Substitutions in a nanobody designed against a putative bacterial thioesterase

The target, a putative thioesterase: MENAAYTGQIKVRFADTDANGHTYFGSYLVLADEVVSEYLAQVGWDGGTDGDFLTFTVNANIDFVGECMAWDILEVACSFTKLGNSSCALAFEMLNTSTNEIATRGSFTYVFVDKETRKSRPIPQQIKDAIVAAQPELAA

The starting nanobody (VHH): QLQLVESGGGLVQAGGSMRLSCAASGSVSDAYMGWHRQAPGKQRELVAAIRGDETEYDDSVKGRFTISRDNTKNTVYLQMNSLKVEDTAVYYCARWVRGPKLETYWGQGTQVTVSS

Computed backbone of the complex, before any changes:
């Protein structure tokens, strides 16, 4: 992913792997989410624990391209690809820096929900503004 | 051809110590290697793993077992202290090797028997 808005590193943990040394397919989503969450925090999105909203991951897509072993260091690059009224999408790509090969490509889709009514609500303007500041291409 | 040869097993009394060795036919300096064990009627389970300066242990052996390597001898060791009867098993050396797909290479195993 060229010109990613955020890039972080994460080490594949031994617990992420099976007896044959392969990283469990589901562990890749957890590894991606951990680095993506750093970017979300950077734009003021800390899981909705403050204020009157919640967020849900309503969709995740992932393509498994290359295999990872325990203690491989992955570089996770991510950017928002869509910024809607109550929802947004973020793409990620994992490079295995130990092999210089792509490990996975994927995306997450998030929805903002009112804490009390449990209905969708607009993305808080402060978060929207921070995302556009980090990714000016998303400006309407 | 990659070969792994275990040695050092045998009979030991509970509370005793034993060191297993795994001699490899190639360099171990950056190799992903480990020890597994299989008790009678049980599935083979990971005991310890090493790669570079990283090590990991099964919870049942933490603080009692130590995995290490000697790069000049192309050998990986498992030092087993404070042995318990439940440590009785065949111990296998393993190496995970990248290629067209990830492959695991096993030694033939060495028996460790801990008597009460």
């Amino acid at each position: 992913m060229e010109n990613a808005a955020y890039t972080g590193q994460i080490k594949v943990r031994f617990a992420d792997t099976d007896a044959n040394g392969h990283t469990y397919f589901g562990s890749y989503l957890v590894l991606a989410d951990e680095v993506v969450s750093e970017y979300l925090a950077q734009v003021g999105w800390d899981g909705g624990t403050d204020g009157d909203f919640l967020t849900f991951t309503v969709n995740a897509n992932i393509d498994f391209v290359g295999e990872c072993m325990a203690w491989d260091i992955l570089e996770v690059a991510c950017s928002f690809t869509k910024l809607g009224n109550s929802s947004c999408a973020l793409a990620f790509e994992m490079l295995n820096t130990s092999t210089n090969e792509i490990a996975t490509r994927g995306s997450f889709t998030y929805v903002f929900v009112d804490k009390e009514t449990r209905k969708s609500r607009p993305i808080p303007q402060q978060i929207k503004d921070a995302i556009v500041a980090a990714q000016p291409e998303l400006a309407a | 051809q990659l070969q792994l040869v275990e040695s050092g097993g045998g009979l030991v009394q509970a509370g005793g110590s034993m060191r297993l060795s795994c001699a490899a036919s190639g360099s171990v300096s950056d190799a992903y290697m480990g020890w597994h064990r299989q008790a009678p009627g049980k599935q083979r389970e990971l005991v310890a793993a090493i790669r570079g300066d990283e090590t990991e242990y099964d919870d049942s052996v933490k603080g009692r077992f130590t995995i290490s390597r000697d790069n000049t001898k192309n050998t990986v060791y498992l030092q087993m202290n404070s042995l318990k009867v439940e440590d009785t098993a065949v111990y296998y050396c393993a190496r995970w090797v990248r290629g067209p797909k990830l492959e695991t290479y096993w030694g033939q195993g060495t028996q460790v028997t801990v008597s009460s």

Numbering is sequential along each chain. The site includes the target's helical F14, strand residues K11, W71 and D72, and loops around G21, M69 and T99. All structures and binding outcomes here are computational estimates, and none has been measured. Each mutant is built on and compared with the working design, the best so far.

E56F/R98I replaces binder E56, which lies against target F14 and W71, and binder R98, which touches target M69 and T99 and salt-bridges to D72. Applied to the starting design, it is predicted to disfavor binding. Both new side chains keep the packing, and isoleucine adds target C68, but the salt bridge disappears, a plausible cause of the loss.

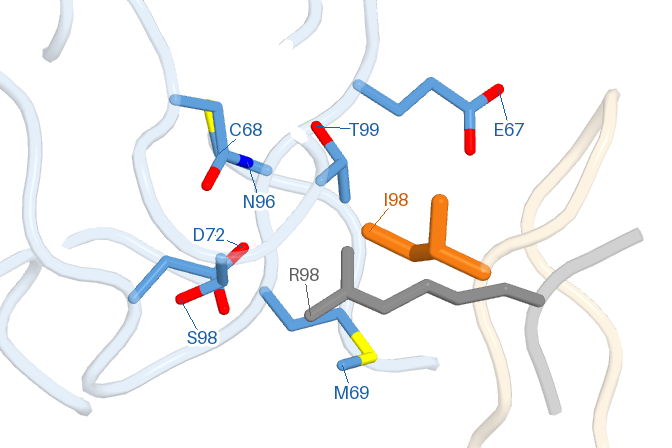
R98I near target M69, D72 and T99, with the old side chain gray, the new one orange and target residues blue. Each close-up shows one of several predicted models, with close polar atoms joined by dashes; only those that persist from model to model count as bonds in the text.

I50P/E56D/W96S changes binder I50, which grazes target W71, E56 on target F14 and W71, and W96 on target G21. It is expected to render the binder far less potent. No reliable complex emerges, perhaps partly because proline distorts the CDR2 backbone.

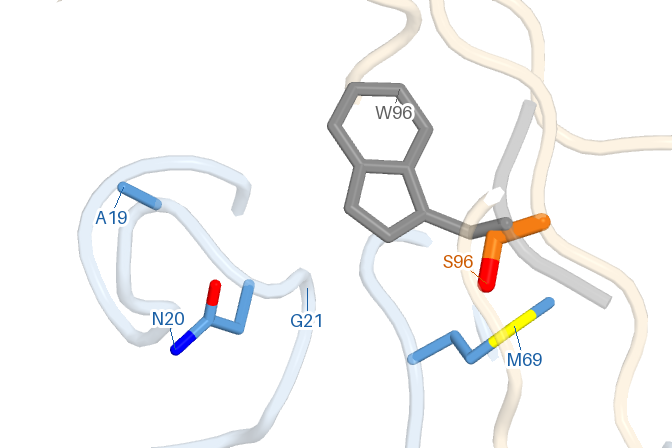
W96S, overlaid on the earlier pose, near target A19, N20 and G21.

Y32W/E56L alters binder Y32, which rests on target M69, A70 and W71, and E56 beside target F14 and W71. Modelling indicates greatly impaired binding. The binder's placement becomes uncertain, and tryptophan may be too bulky for this CDR1 position.

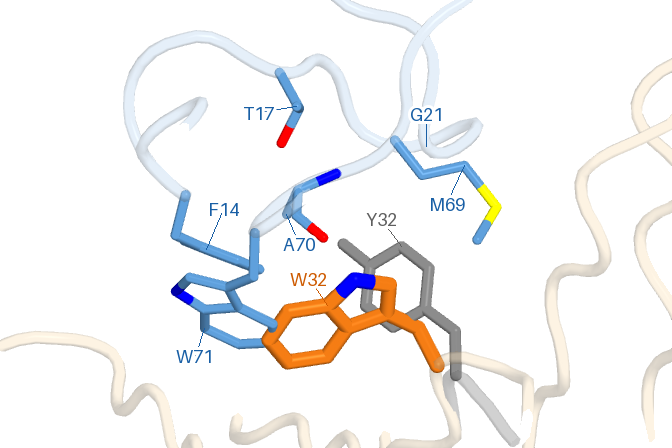
Y32W, overlaid on the earlier pose, near target M69, A70 and W71.

Y32L/K101R/L102Y replaces the same tyrosine, binder K101, which brushes target E67, and binder L102, which touches target G21, H22 and M69 and hydrogen-bonds through its backbone to E67. The combination is predicted to favor binding and becomes the working design. Binder L32 retains target M69 and W71, Y102 retains target H22 and M69, and R101 has no stable partner. Binder W96 gains a hydrogen bond to the target's A19 backbone. The loops may settle more comfortably, but the contacts single out no cause.

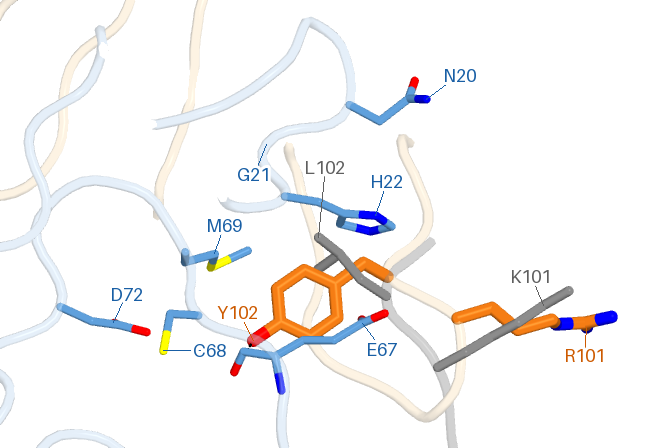
L102Y and K101R near target H22, E67 and M69.

W96I/R98N changes binder W96, now bonded to target A19 and resting on N20, and R98, the partner of target D72. It is expected to make the binder less potent. Isoleucine meets target N20 and M69, while asparagine touches M69 and hydrogen-bonds to D72. Trading a charge pair for a neutral bond may be costly, as may losing the bond to A19.

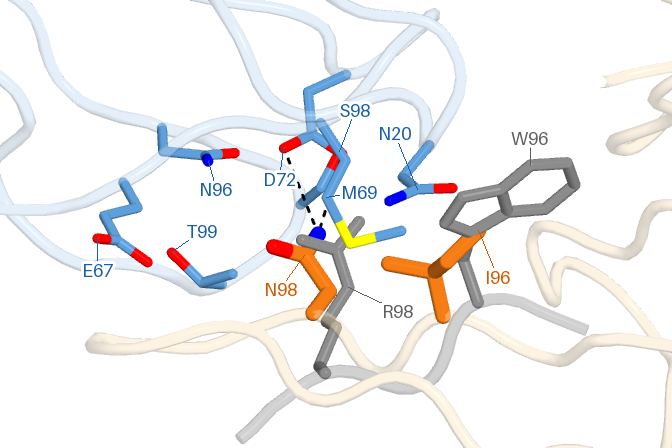
R98N and W96I near target N20, M69 and D72.

L32E/I50V/R98F alters binder L32 on target M69 and W71, I50 at the edge of that tryptophan, and R98 at target D72. Computed binding is severely impaired, with no dependable pose. Glutamate probably suits the nonpolar patch poorly, and phenylalanine cannot form a salt bridge.

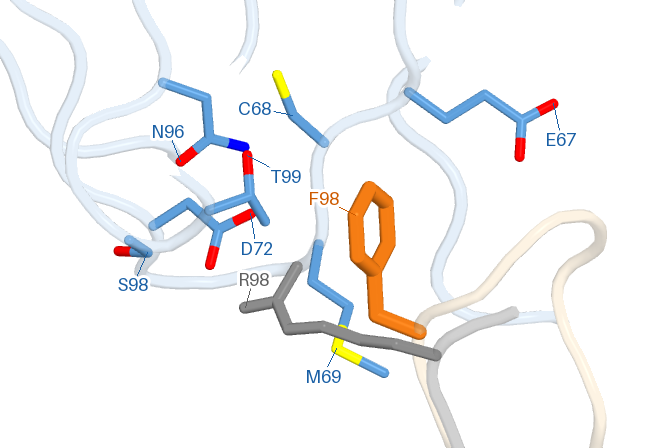
R98F, overlaid on the earlier pose, near target M69, D72 and T99.

T55V/E56I/R101T replaces binder T55, which skims target W71, E56 on target F14 and W71, and the unengaged R101. Applied to the working design, it is predicted to disfavor binding strongly. No trustworthy structure explains this, although CDR2 may need its polar side chains here.

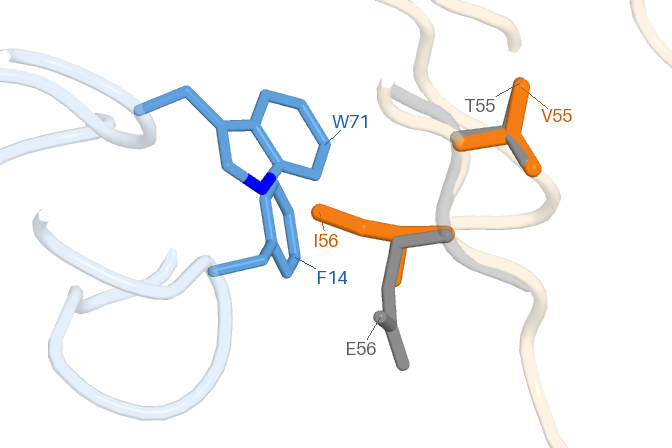
E56I and T55V, overlaid on the earlier pose, near target F14 and W71.

A49V/T55L/Y102N changes binder A49 on target F14, T55 at the margin of target W71, and Y102 on target H22 and M69. Expected potency falls sharply. Valine adds contact with target W71, leucine stays peripheral, and asparagine touches target H22 and E67, bonding to H22 through its backbone. Target F14 loses binder E56 and gains binder W96. Crowding near F14, or losing the tyrosine's contact with M69, could be responsible.

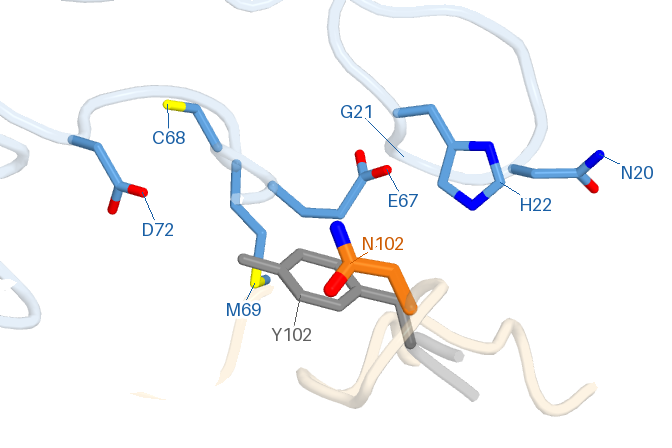
Y102N near target H22, E67 and M69.

E54V/V97M replaces binder E54, which salt-bridges to target K11 and lies against W71, and binder V97, which has no persistent contact. Modelling gives greatly impaired binding. The complex is unresolved, but valine cannot pair with lysine, making the lost charge a likely contributor.

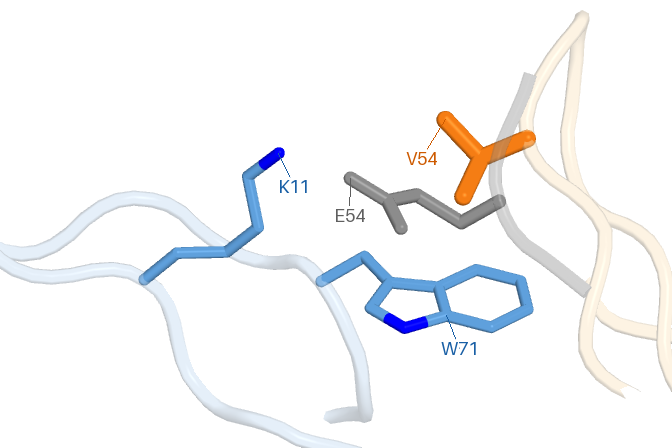
E54V near target K11 and W71.

L32F/R51F alters binder L32 on target M69 and W71, and binder R51, which hydrogen-bonds to the target's A70 backbone, leans on W71 and salt-bridges to D72. The pair is predicted to disfavor binding heavily and yields no credible pose. Phenylalanine can supply neither of the arginine's polar interactions, which may explain the decline.

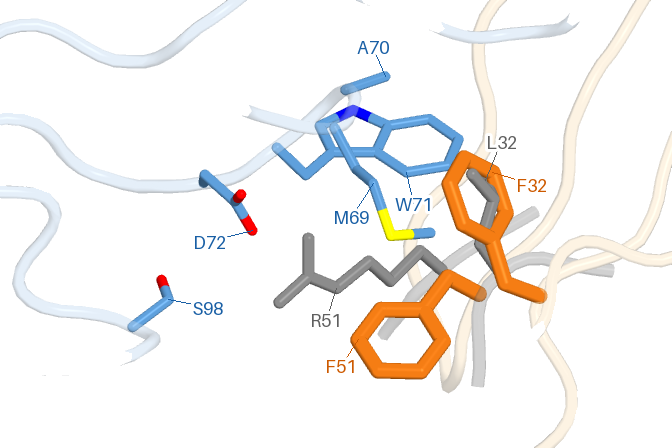
L32F and R51F near target M69, A70, W71 and D72.

I50R/W96L changes binder I50, marginal to target W71, and W96, which bonds to the target's A19 backbone and touches N20. It is expected to render the binder far more potent and becomes the working design. Binder R50 remains marginal, while L96 nestles against target G21, H22 and M69. Binder H36 reaches target A19, and binder Y102 gains target C68 and a backbone hydrogen bond to E67, although binder L32 leaves target W71. The smaller leucine may let the surfaces close together, but its effect is not separated from that of I50R.

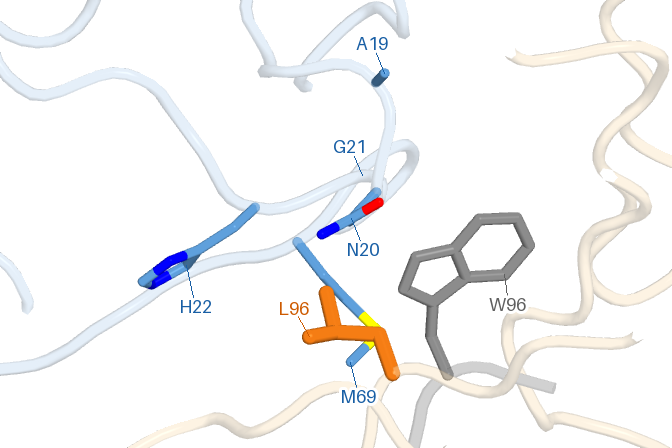
W96L near target A19, G21, H22 and M69.

R51L/E54Y/T104A replaces the binder's salt-bridge partners for target D72 and K11, plus binder T104, which touches and hydrogen-bonds to target N20. Modelled binding is much weaker. No reliable arrangement is found, plausibly because polar anchors vanish from both CDR2 and CDR3.

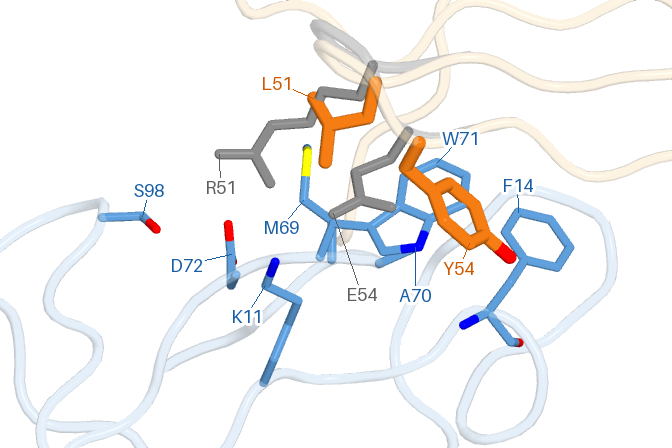
R51L and E54Y, overlaid on the earlier pose, near target K11, W71 and D72.

E54Y/E56L changes the binder glutamates beside target W71, which also contact target K11 and F14, respectively. It is predicted to disfavor binding strongly and leaves the pose uncertain. Despite its aromatic residues, this surface may prefer acidic partners, particularly near the lysine.

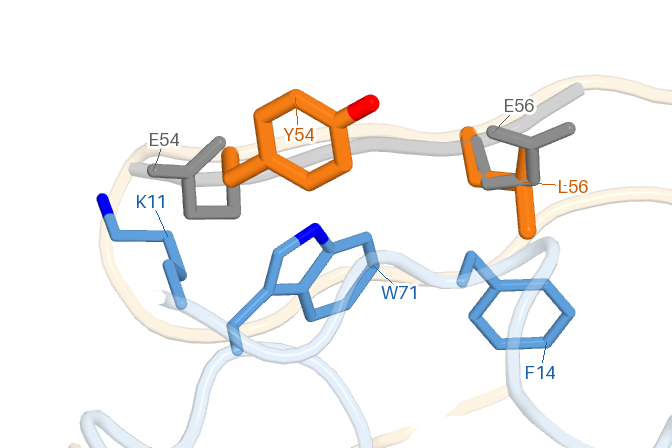
E54Y and E56L, overlaid on the earlier pose, near target K11, F14 and W71.

L96K/Y102I alters binder L96 on target G21, H22 and M69, and binder Y102, which covers target H22, E67, C68 and M69 and hydrogen-bonds to E67. The binder is expected to be far less potent. Lysine touches target G21 and bonds to the A19 backbone, while isoleucine makes backbone bonds to target H22 and E67 but misses C68. Binder L32 shifts from target A70 to W71, binder H36 leaves target A19, and binder T104 loses its bond to target N20. A charge in the leucine's niche may unsettle the surrounding fit.

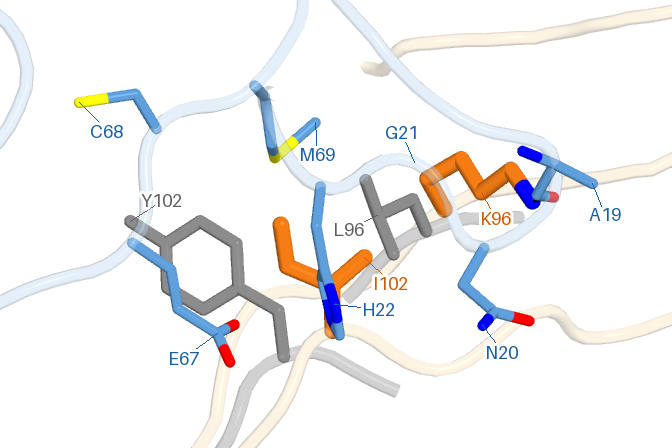
Y102I and L96K near target A19, G21, H22 and E67.

L96W/Y102K replaces the same binder residues, both resting on target H22 and M69. Modelling indicates greatly impaired binding. Tryptophan bonds to the target's A19 backbone and touches N20 and G21, while lysine retains only H22. Binder L32 regains target W71, but binder H36 and T104 lose packing against target A19 and N20, respectively. Both the returning bulk and the missing tyrosine ring probably matter.

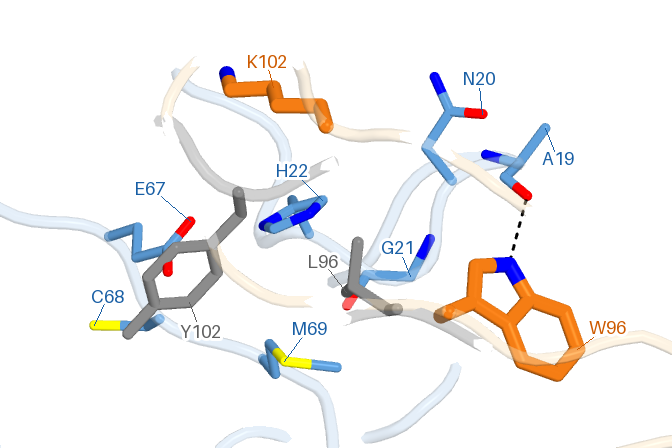
Y102K and L96W near target A19, N20, H22 and M69.

L32W/A49R/L96I changes binder L32 on target G21, M69 and A70, binder A49 on target F14, and binder L96 on target G21, H22 and M69. It is predicted to disfavor binding heavily. No dependable complex results, possibly because tryptophan and arginine overfill spaces occupied by smaller side chains.

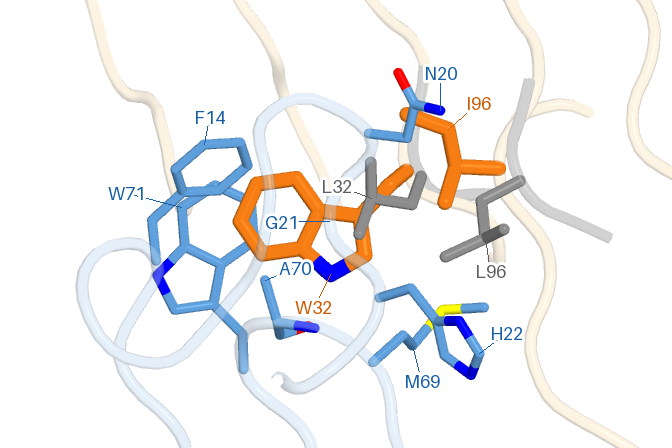
L32W and L96I, overlaid on the earlier pose, near target G21, M69 and A70.

R50T/R51I/R98V replaces binder R50, which grazes target W71, and both arginines paired with target D72. Expected potency is far lower. The binder cannot be placed reliably, and leaving that aspartate without its charge partners is a likely reason.

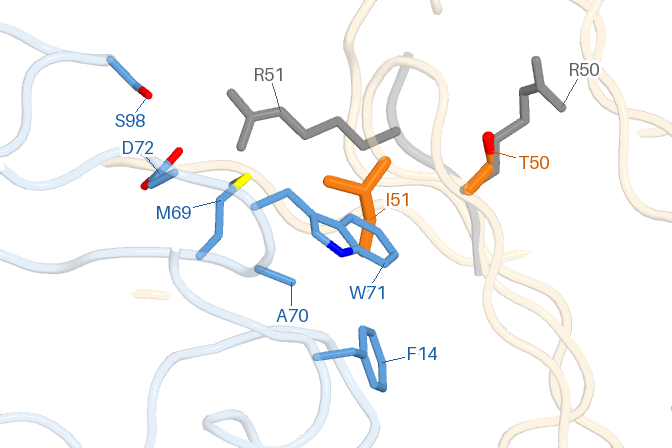
R51I and R50T, overlaid on the earlier pose, near target A70, W71 and D72.

L32T/L96F/R98W alters binder residues that all touch target M69, with the arginine also bridging to target D72. Computed binding is severely impaired. Without a credible pose the cause is uncertain, but the new rings may crowd the methionine while the salt bridge is lost.

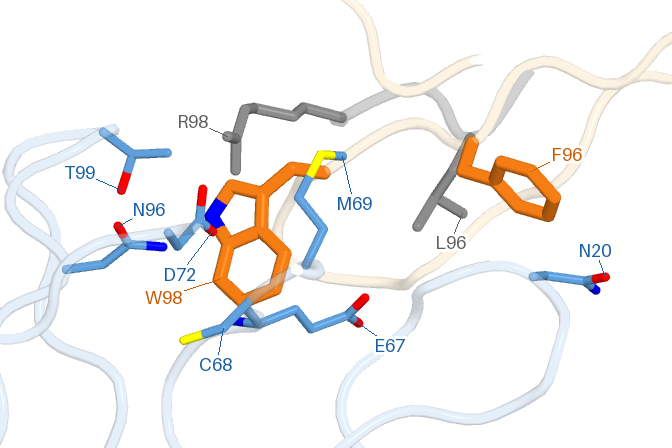
R98W and L96F, overlaid on the earlier pose, near target N20, M69 and D72.

The best design overall carries Y32L/I50R/W96L/K101R/L102Y and is predicted to bind far better than the start, with a confidently modelled interface.

Its sequence: QLQLVESGGGLVQAGGSMRLSCAASGSVSDALMGWHRQAPGKQRELVAARRGDETEYDDSVKGRFTISRDNTKNTVYLQMNSLKVEDTAVYYCARLVRGPRYETYWGQGTQVTVSS

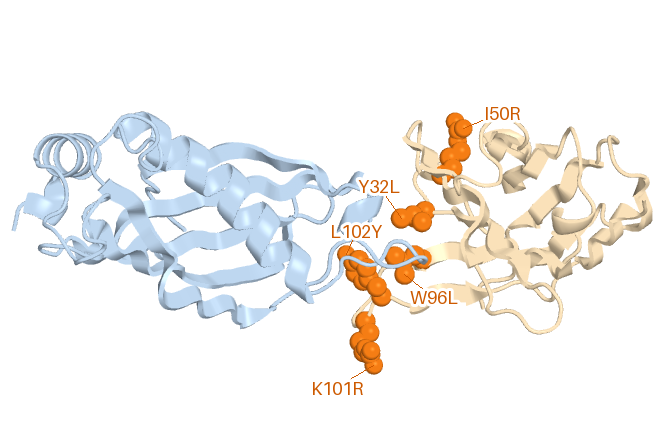
The final complex, with the target pale blue, the binder pale orange and side chains that differ from the start as orange spheres.

The predictions favor a binder that combines charged anchors with close packing around target M69. Binder R51 and R98 pair with target D72, and binder E54 pairs with target K11. Binder E56 lies against target F14 and W71, while binder L46 and the small A49 also meet F14. Every mutant replacing one of these charged residues fares worse, although always alongside other substitutions.

Against the target's loops, the predictions favor leucine at binder positions 32 and 96 and tyrosine at 102, whose ring packs while its hydroxyl can bond to the target's E67 backbone. Binder H36 and T104 support this region at target A19 and N20. Binder R50 and R101 make little direct contact, so their value is unclear. The changes to avoid, on this computed evidence, are neutral replacements for the salt bridges, hydrophobic residues at binder position 56, added bulk at 32 or 49, and large rings or lysine at 96.